The target is bacterial flagellin N-methylase.

Target sequence: MSDMIKKDGYDYKFNPLACQTCQAKCCTGESGYIYVNASEIEAIAAFCTLSAEDFTKKYLFKNGYKYSIKERKVQESYECAFYDRASNGCLIYDVRPQQCKTFPFWDYFKTRVDELKLECPGVVDAI

Starting minibinder sequence: NNLSLAEKRRIAARIMAAMREPKPADFERLIDDLMREFRVSDEDVIAAALEMIPDYEALVQHWYMWRRRRRRRARQ

Predicted complex (target, then binder):
């Protein structure tokens, strides 16, 4: 019996086992922004056994007053700096930023489930 | 990019207004209009908006799907 993830206010549920066969669509493909606040920076840096300063230099870039995780360009695609192709997963999964923890349960998708299903194979209707 | 602070504020104001509307905004058309008006790339538009808008979560979510919709249409 597999456990599906649900969240109040959302008309769909999420099967995290689908990530095992997904090519990490949420961590790859198009360039984007993954903002991290000071609390998240400290938690992720500690997980990586780095000081916050060294972690920021190695893994973050600044846009305005906000920090976002760096990306790697691979041919015509982009990968999050923490995407690991060998495991096909996130190297910092346990401490990933709130933006990544809440996916696919974003406010944007409450009325756009059809679009979400194109991007996330783990999303199924609640019924 | 060569956007002035005033231009960045104008871009951000247009995007904030569109995100407040209860009906689906034509976000793709808005971005294309801003690119044309200010003669910058879509990446420059979003970077300017993200610089100026303090509550960025909705914008990041819109941007995430904007890029993916464009990629899908380009492949058709």
């Amino acid at each position: 019996m597999s456990d599906m993830i649900k969240k109040d206010g959302y008309d769909y549920k999420f099967n995290p086992l689908a990530c095992q066969t997904c090519q990490a669509k949420c961590c790859t493909g198009e360039s984007g922004y993954i903002y991290v606040n000071a609390s998240e920076i400290e938690a992720i840096a500690a997980f990586c056994t780095l000081s916050a300063e060294d972690f920021t230099k190695k893994y973050l870039f600044k846009n305005g007053y906000k920090y976002s995780i760096k990306e790697r360009k691979v041919q015509e695609s982009y990968e999050c700096a923490f995407y690991d192709r060998a495991s096909n997963g996130c190297l910092i999964y346990d401490v990933r930023p709130q933006q990544c923890k809440t996916f696919p349960f974003w406010d944007y998708f409450k009325t756009r489930v059809d679009e979400l299903k194109l991007e996330c194979p783990g999303v199924v209707d609640a019924i | 990019n060569n956007l002035s602070l005033a231009e960045k504020r104008r871009i951000a104001a247009r995007i904030m207004a569109a995100m407040r509307e209860p009906k689906p905004a034509d976000f793709e058309r808005l971005i294309d209009d801003l690119m044309r008006e200010f003669r910058v790339s879509d990446e420059d538009v979003i970077a300017a908006a993200l610089e100026m808008i303090p509550d960025y979560e909705a914008l990041v979510q819109h941007w995430y799907m904007w890029r993916r919709r464009r990629r899908r249409r380009a492949r058709q």

Every structure and every effect on binding described here comes from computation, not from an experiment.

What does W63L, in helix 4 of the binder, do to the starting design?

Result: Predicted affinity increases greatly. The binder's Trp63 only grazes target Ser31, Gly32 and Tyr33, whereas Leu63 rests against target Tyr35. The pose shifts: the backbones of binder Met19 and Glu21 gain hydrogen bonds to target Arg112, while binder Leu50 leaves target Tyr33. Leucine may let the whole binder seat better. This variant becomes the incumbent, the best design so far and the base for further substitutions.

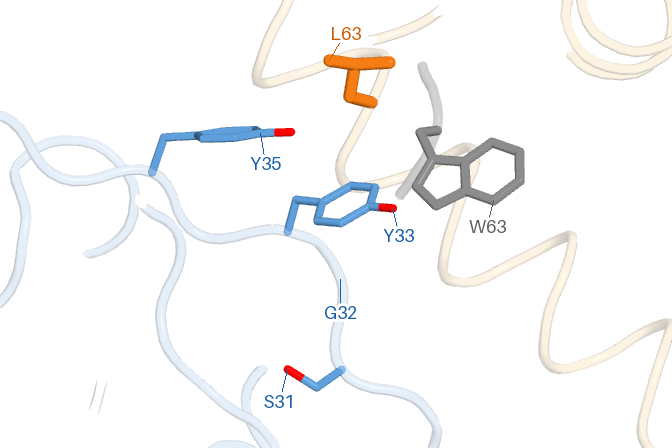
W63L, with the old side chain in gray, the new one in orange, and target Ser31, Gly32, Tyr33 and Tyr35 in blue. Here and below, any dashes link polar atoms that lie close in one sampled model; the text follows the consensus of the predictions, so the two can differ.

How does R67V, a turn further along the helix, compare?

Result: It is predicted to be tolerated, and the incumbent stays. Binder Arg67 lies against target Gly32 and Tyr33, with a hydrogen bond to that tyrosine and a salt bridge to target Glu71. Valine keeps only the packing, which suggests that these polar links add little.

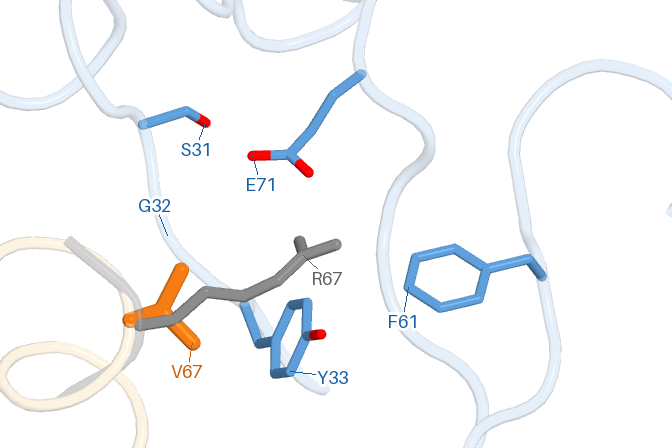
R67V beside target Ser31, Gly32, Tyr33, Phe61 and Glu71.

What follows from Y56Q/R71T, toward opposite ends of helix 4?

Result: The variant scores above the incumbent and replaces it. Binder Gln56 touches target Lys66, as the tyrosine did. Binder Thr71 gives up arginine's salt bridge to target Glu71, but stays against target Tyr78 and hydrogen-bonds to the backbone of target Ser31. Nearby, binder Arg67 gains a hydrogen bond to that serine, and binder Arg68 a salt bridge to target Glu30. A short polar side chain may fit this loop more closely, though neither substitution is tested alone.

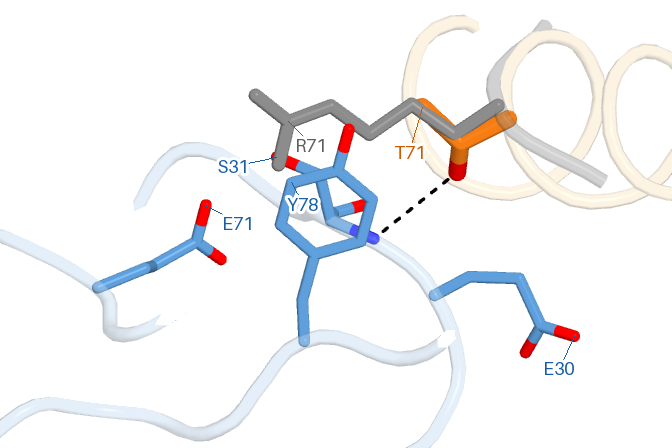
R71T with target Glu30, Ser31, Glu71 and Tyr78.

What happens with Q61W/Y64F, in the middle of helix 4?

Result: The predicted effect is strongly negative, and the pair is dropped. No reliable bound arrangement emerges, so only the old contacts offer clues. Binder Gln61 lies against target Trp106 and Tyr108 and hydrogen-bonds to the latter's backbone, while binder Tyr64 bonds to the backbone of target Cys26. Tryptophan may be too bulky, and phenylalanine lacks the hydroxyl for that bond, but their effects cannot be separated.

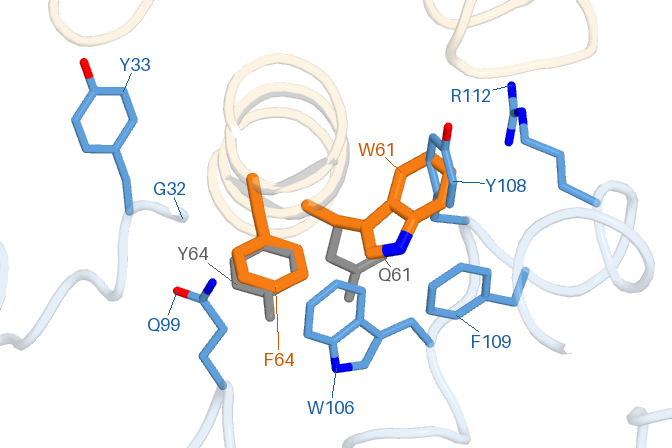
Q61W/Y64F laid onto the incumbent's pose, near target Gly32, Tyr33, Gln99, Trp106 and Tyr108.

How does E21L/R69K, pairing a loop position with one in helix 4, fare?

Result: Predicted affinity is about the same, so neither substitution is kept. Binder residue 21 bonds to target Arg112 through its backbone, which leucine supplies just as glutamate does. Binder Lys69, still positively charged, preserves arginine's hydrogen bond to target Tyr108 and salt bridge to target Glu115.

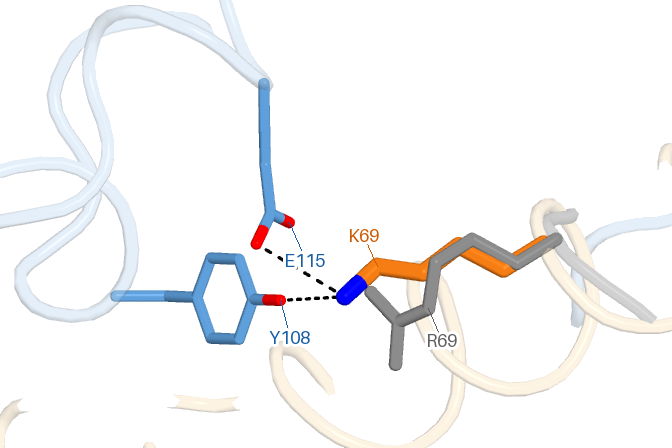
R69K alongside target Tyr108 and Glu115.

What is the effect of E51T in helix 3?

Result: The variant scores level with the incumbent, which remains. Binder Glu51 leans on target Tyr65, and the shorter threonine hardly reaches it. That contact seems to contribute little, and the glutamate has no salt bridge to lose.

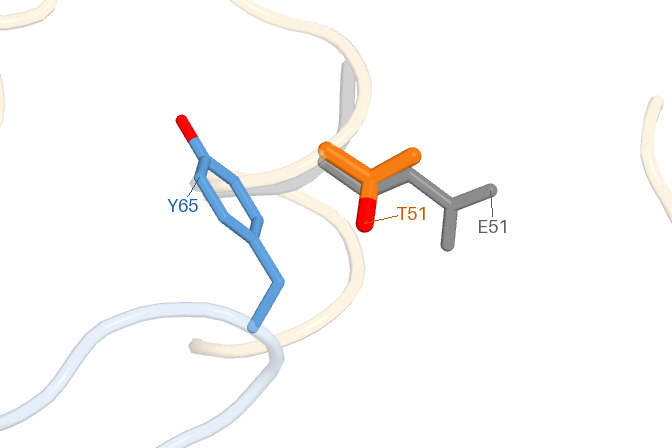
E51T next to target Tyr65.

What does Y64I, exchanging an aromatic side chain for a branched one, do?

Result: Predicted affinity is far lower, and tyrosine is retained. Besides bonding to the backbone of target Cys26, binder Tyr64 fits against target Gly32, Ile34 and Trp106. The isoleucine variant cannot be placed on the target with confidence. Isoleucine has neither the ring nor the hydroxyl, so it probably cannot span this site. The earlier pair containing Y64F is consistent with a role for the hydroxyl, without proving one.

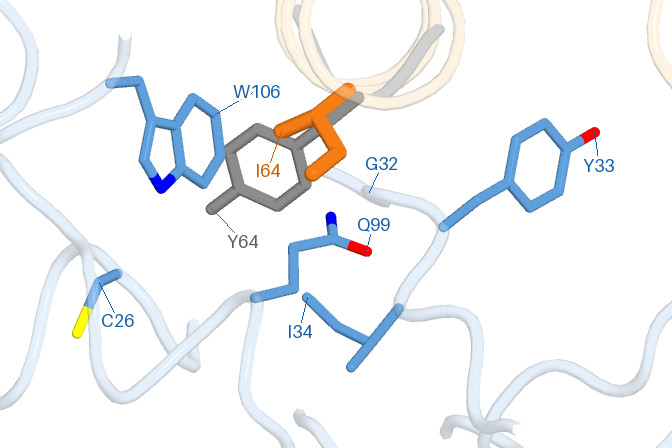
Y64I overlaid on the incumbent's pose, among target Cys26, Gly32, Ile34 and Trp106.

And H62F, which trades one ring for another?

Result: This is predicted to be severely damaging and is not adopted. Binder His62 sits against target Tyr108, and with phenylalanine the model finds no convincing binding mode. Histidine's smaller size or polarity may matter, but its contact alone does not explain so large a loss.

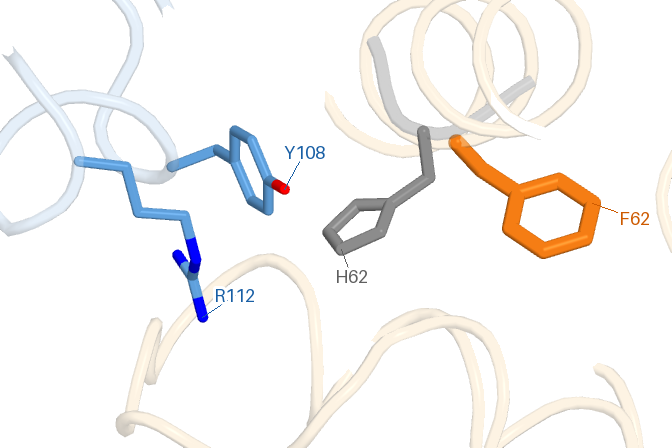
H62F with target Tyr108 and Arg112.

Back in helix 3, how does L50M compare?

Result: The predicted effect is neutral, and leucine stays. Binder Leu50 contacts target Tyr35, Asn63 and Lys66. Methionine keeps the tyrosine and lysine contacts and exchanges the asparagine for target Gly64 and Tyr65. Either flexible, nonpolar side chain appears able to cover this patch.

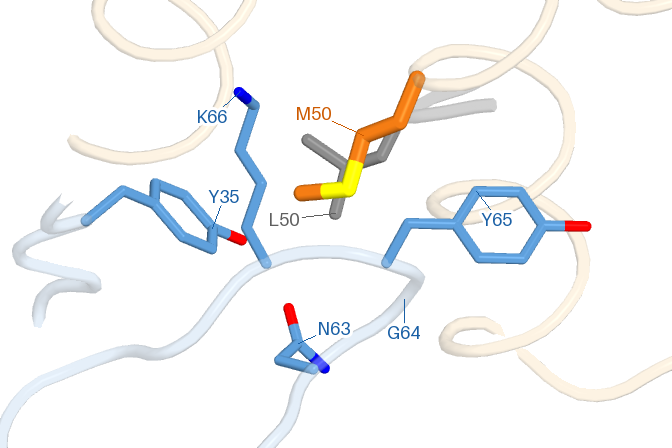
L50M among target Tyr35, Asn63, Gly64, Tyr65 and Lys66.

What about L50P/Q61M, which alters helices 3 and 4 together?

Result: Predicted affinity decreases, so the incumbent holds. Binder Pro50 touches target Tyr65 and makes a backbone hydrogen bond to it, but loses leucine's packing partners. Binder Met61 stays on target Trp106 and Tyr108 and reaches target Gln99, yet lacks glutamine's hydrogen bond to the target backbone. Either loss could be responsible, as could proline's tendency to distort a helix.

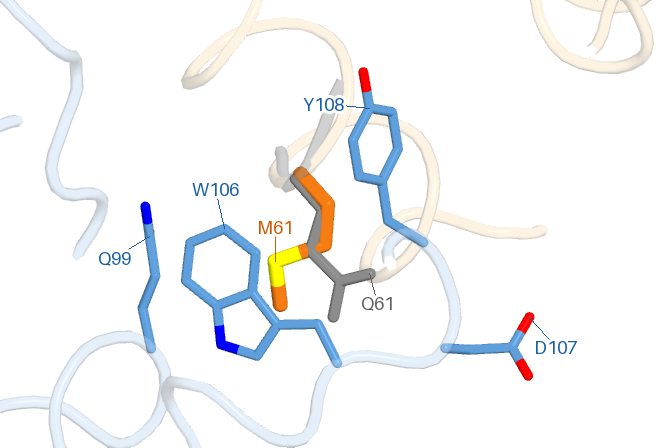
Q61M beside target Gln99, Trp106, Asp107 and Tyr108.

How does the binder respond to the aromatic pair Q56W/L63Y?

Result: Predicted affinity is essentially unchanged, and the pair is not carried forward. Binder Trp56 adds a contact with target Tyr35, and binder Tyr63 one with target Tyr33. Elsewhere, binder Ile46 loses its packing against target Tyr33, as does binder Gln61 against target Tyr108, so gains and losses may cancel. Position 63 can evidently accept an aromatic ring in this setting, which suggests that the earlier gain from W63L had more to do with removing tryptophan in particular.

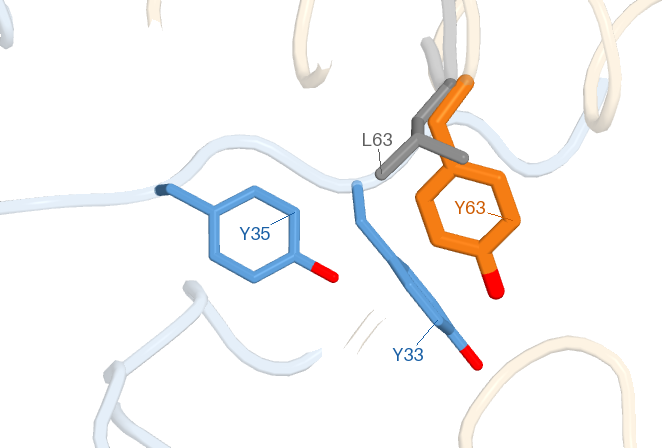
L63Y with target Tyr33 and Tyr35.

What comes of E28D, which shortens an acidic side chain in helix 2?

Result: It is predicted to be advantageous, and the variant becomes the incumbent. Neither Glu28 nor Asp28 of the binder makes a lasting contact with the target, so the contacts do not explain the improvement.

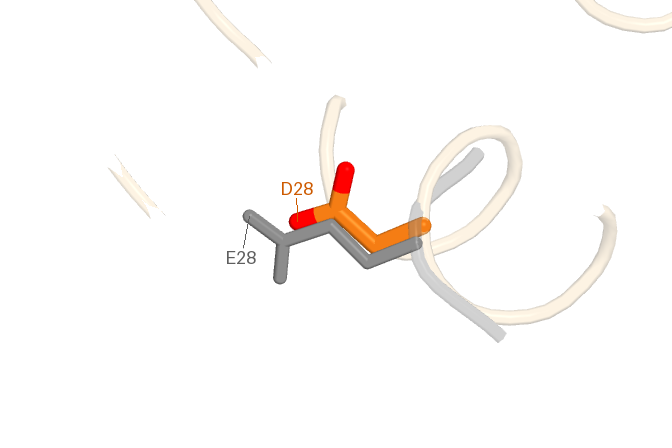
E28D, with no target residue near enough to be drawn.

Where does Q61E/R69Y, in helix 4, rank?

Result: It scores below the incumbent and is set aside. Binder Glu61 keeps glutamine's modelled contacts. Binder Tyr69, however, has no stable partner, so the hydrogen bond to target Tyr108 and the salt bridge to target Glu115 disappear. Binder Met65 also loses touch with that glutamate. Since lysine was tolerated at position 69, losing the positive charge is a plausible cause, although the new negative charge at position 61 may contribute.

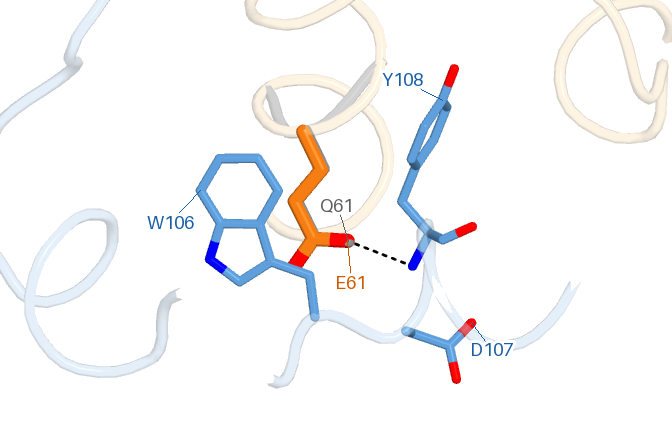
Q61E near target Trp106, Asp107 and Tyr108.

What does R75K do near the binder's C-terminus?

Result: The substitution is predicted to be tolerated, without displacing the incumbent. Like arginine, binder Lys75 bonds to the backbone of target Gly29, pairs with target Glu30 and touches target Glu76. It adds a hydrogen bond to target Ser77, to no evident benefit. Either basic side chain seems to serve.

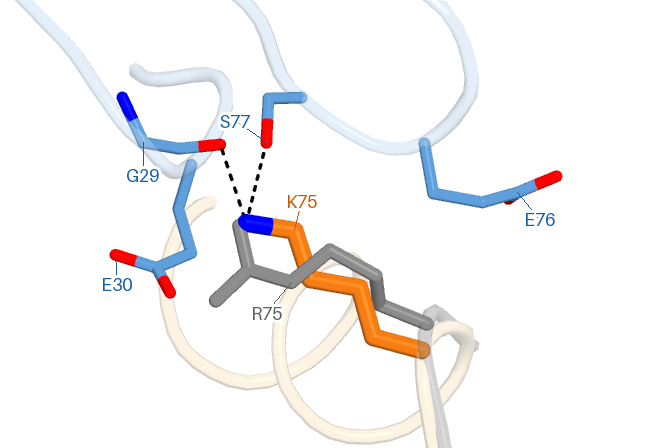
R75K with target Gly29, Glu30, Glu76 and Ser77.

How does M65F, in the middle of helix 4, fare?

Result: Predicted affinity decreases sharply, and methionine is kept. Binder Met65 nestles among target Tyr108, Phe109, Glu115 and Glu119. Phenylalanine touches all of these and target Trp106 as well, so lost contacts are not the explanation. A rigid ring may fit poorly where a flexible chain can adapt, and touching more of the target need not mean fitting it better.

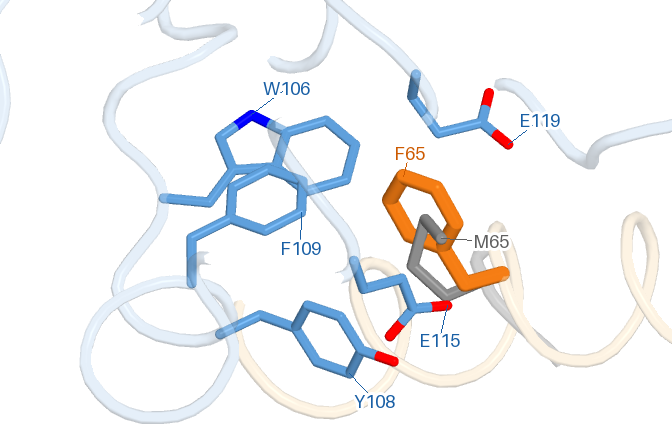
M65F among target Trp106, Tyr108, Phe109, Glu115 and Glu119.

What is the effect of F38Y, which adds a hydroxyl in helix 2?

Result: The variant scores about the same as the incumbent and is not adopted. Binder residue 38 has no persistent contact with the target in either form, consistent with a neutral outcome.

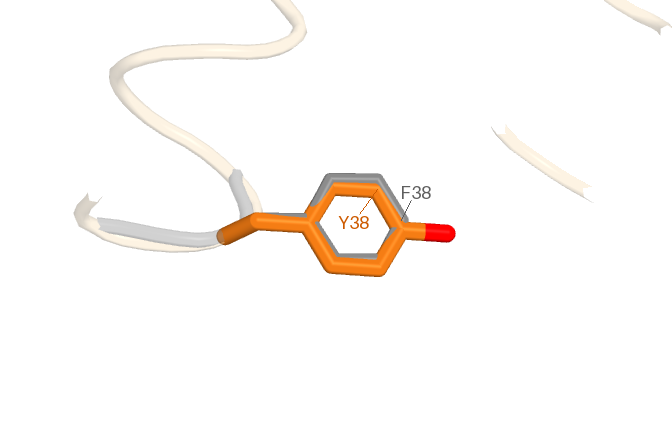
F38Y, with no target residue within drawing range.

The best design overall carries E28D/Y56Q/W63L/R71T, and its predicted affinity is far higher than that of the start, with a confidently modelled interface.

Final sequence: NNLSLAEKRRIAARIMAAMREPKPADFDRLIDDLMREFRVSDEDVIAAALEMIPDQEALVQHLYMWRRRRTRRARQ

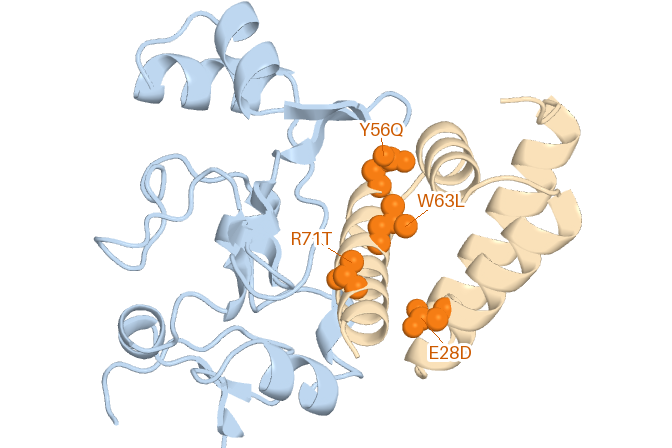
The whole final complex, with the target in pale blue, the binder in pale orange and the side chains that differ from the start as orange spheres.

The predictions favor a binder whose helix 4 carries most of the interface. At its center, they favor Tyr64 reaching the backbone of target Cys26, His62 against target Tyr108, and flexible Met65 beside target Tyr108 and Phe109. Isoleucine at position 64 and phenylalanine at 62 or 65 are the clearest things to avoid. Glutamine is the safest choice at binder position 61, since every variant replacing it scores lower, although each also carries another substitution.

Further along, the models favor positive side chains facing the target's acids: binder Arg68 and Arg72 at target Glu30 and Glu119 (neither arginine was varied), and arginine or lysine at binder positions 69 and 75 for target Glu115 and Glu30, respectively. Not every charge appears necessary, as valine is tolerated at binder position 67, and Thr71 is favored when introduced with Gln56.

Around target Tyr35, the predictions favor leucine over tryptophan at binder position 63, and leucine or methionine at position 50, where proline is suspect. Away from the interface, they prefer aspartate at binder position 28, for reasons the contacts do not reveal.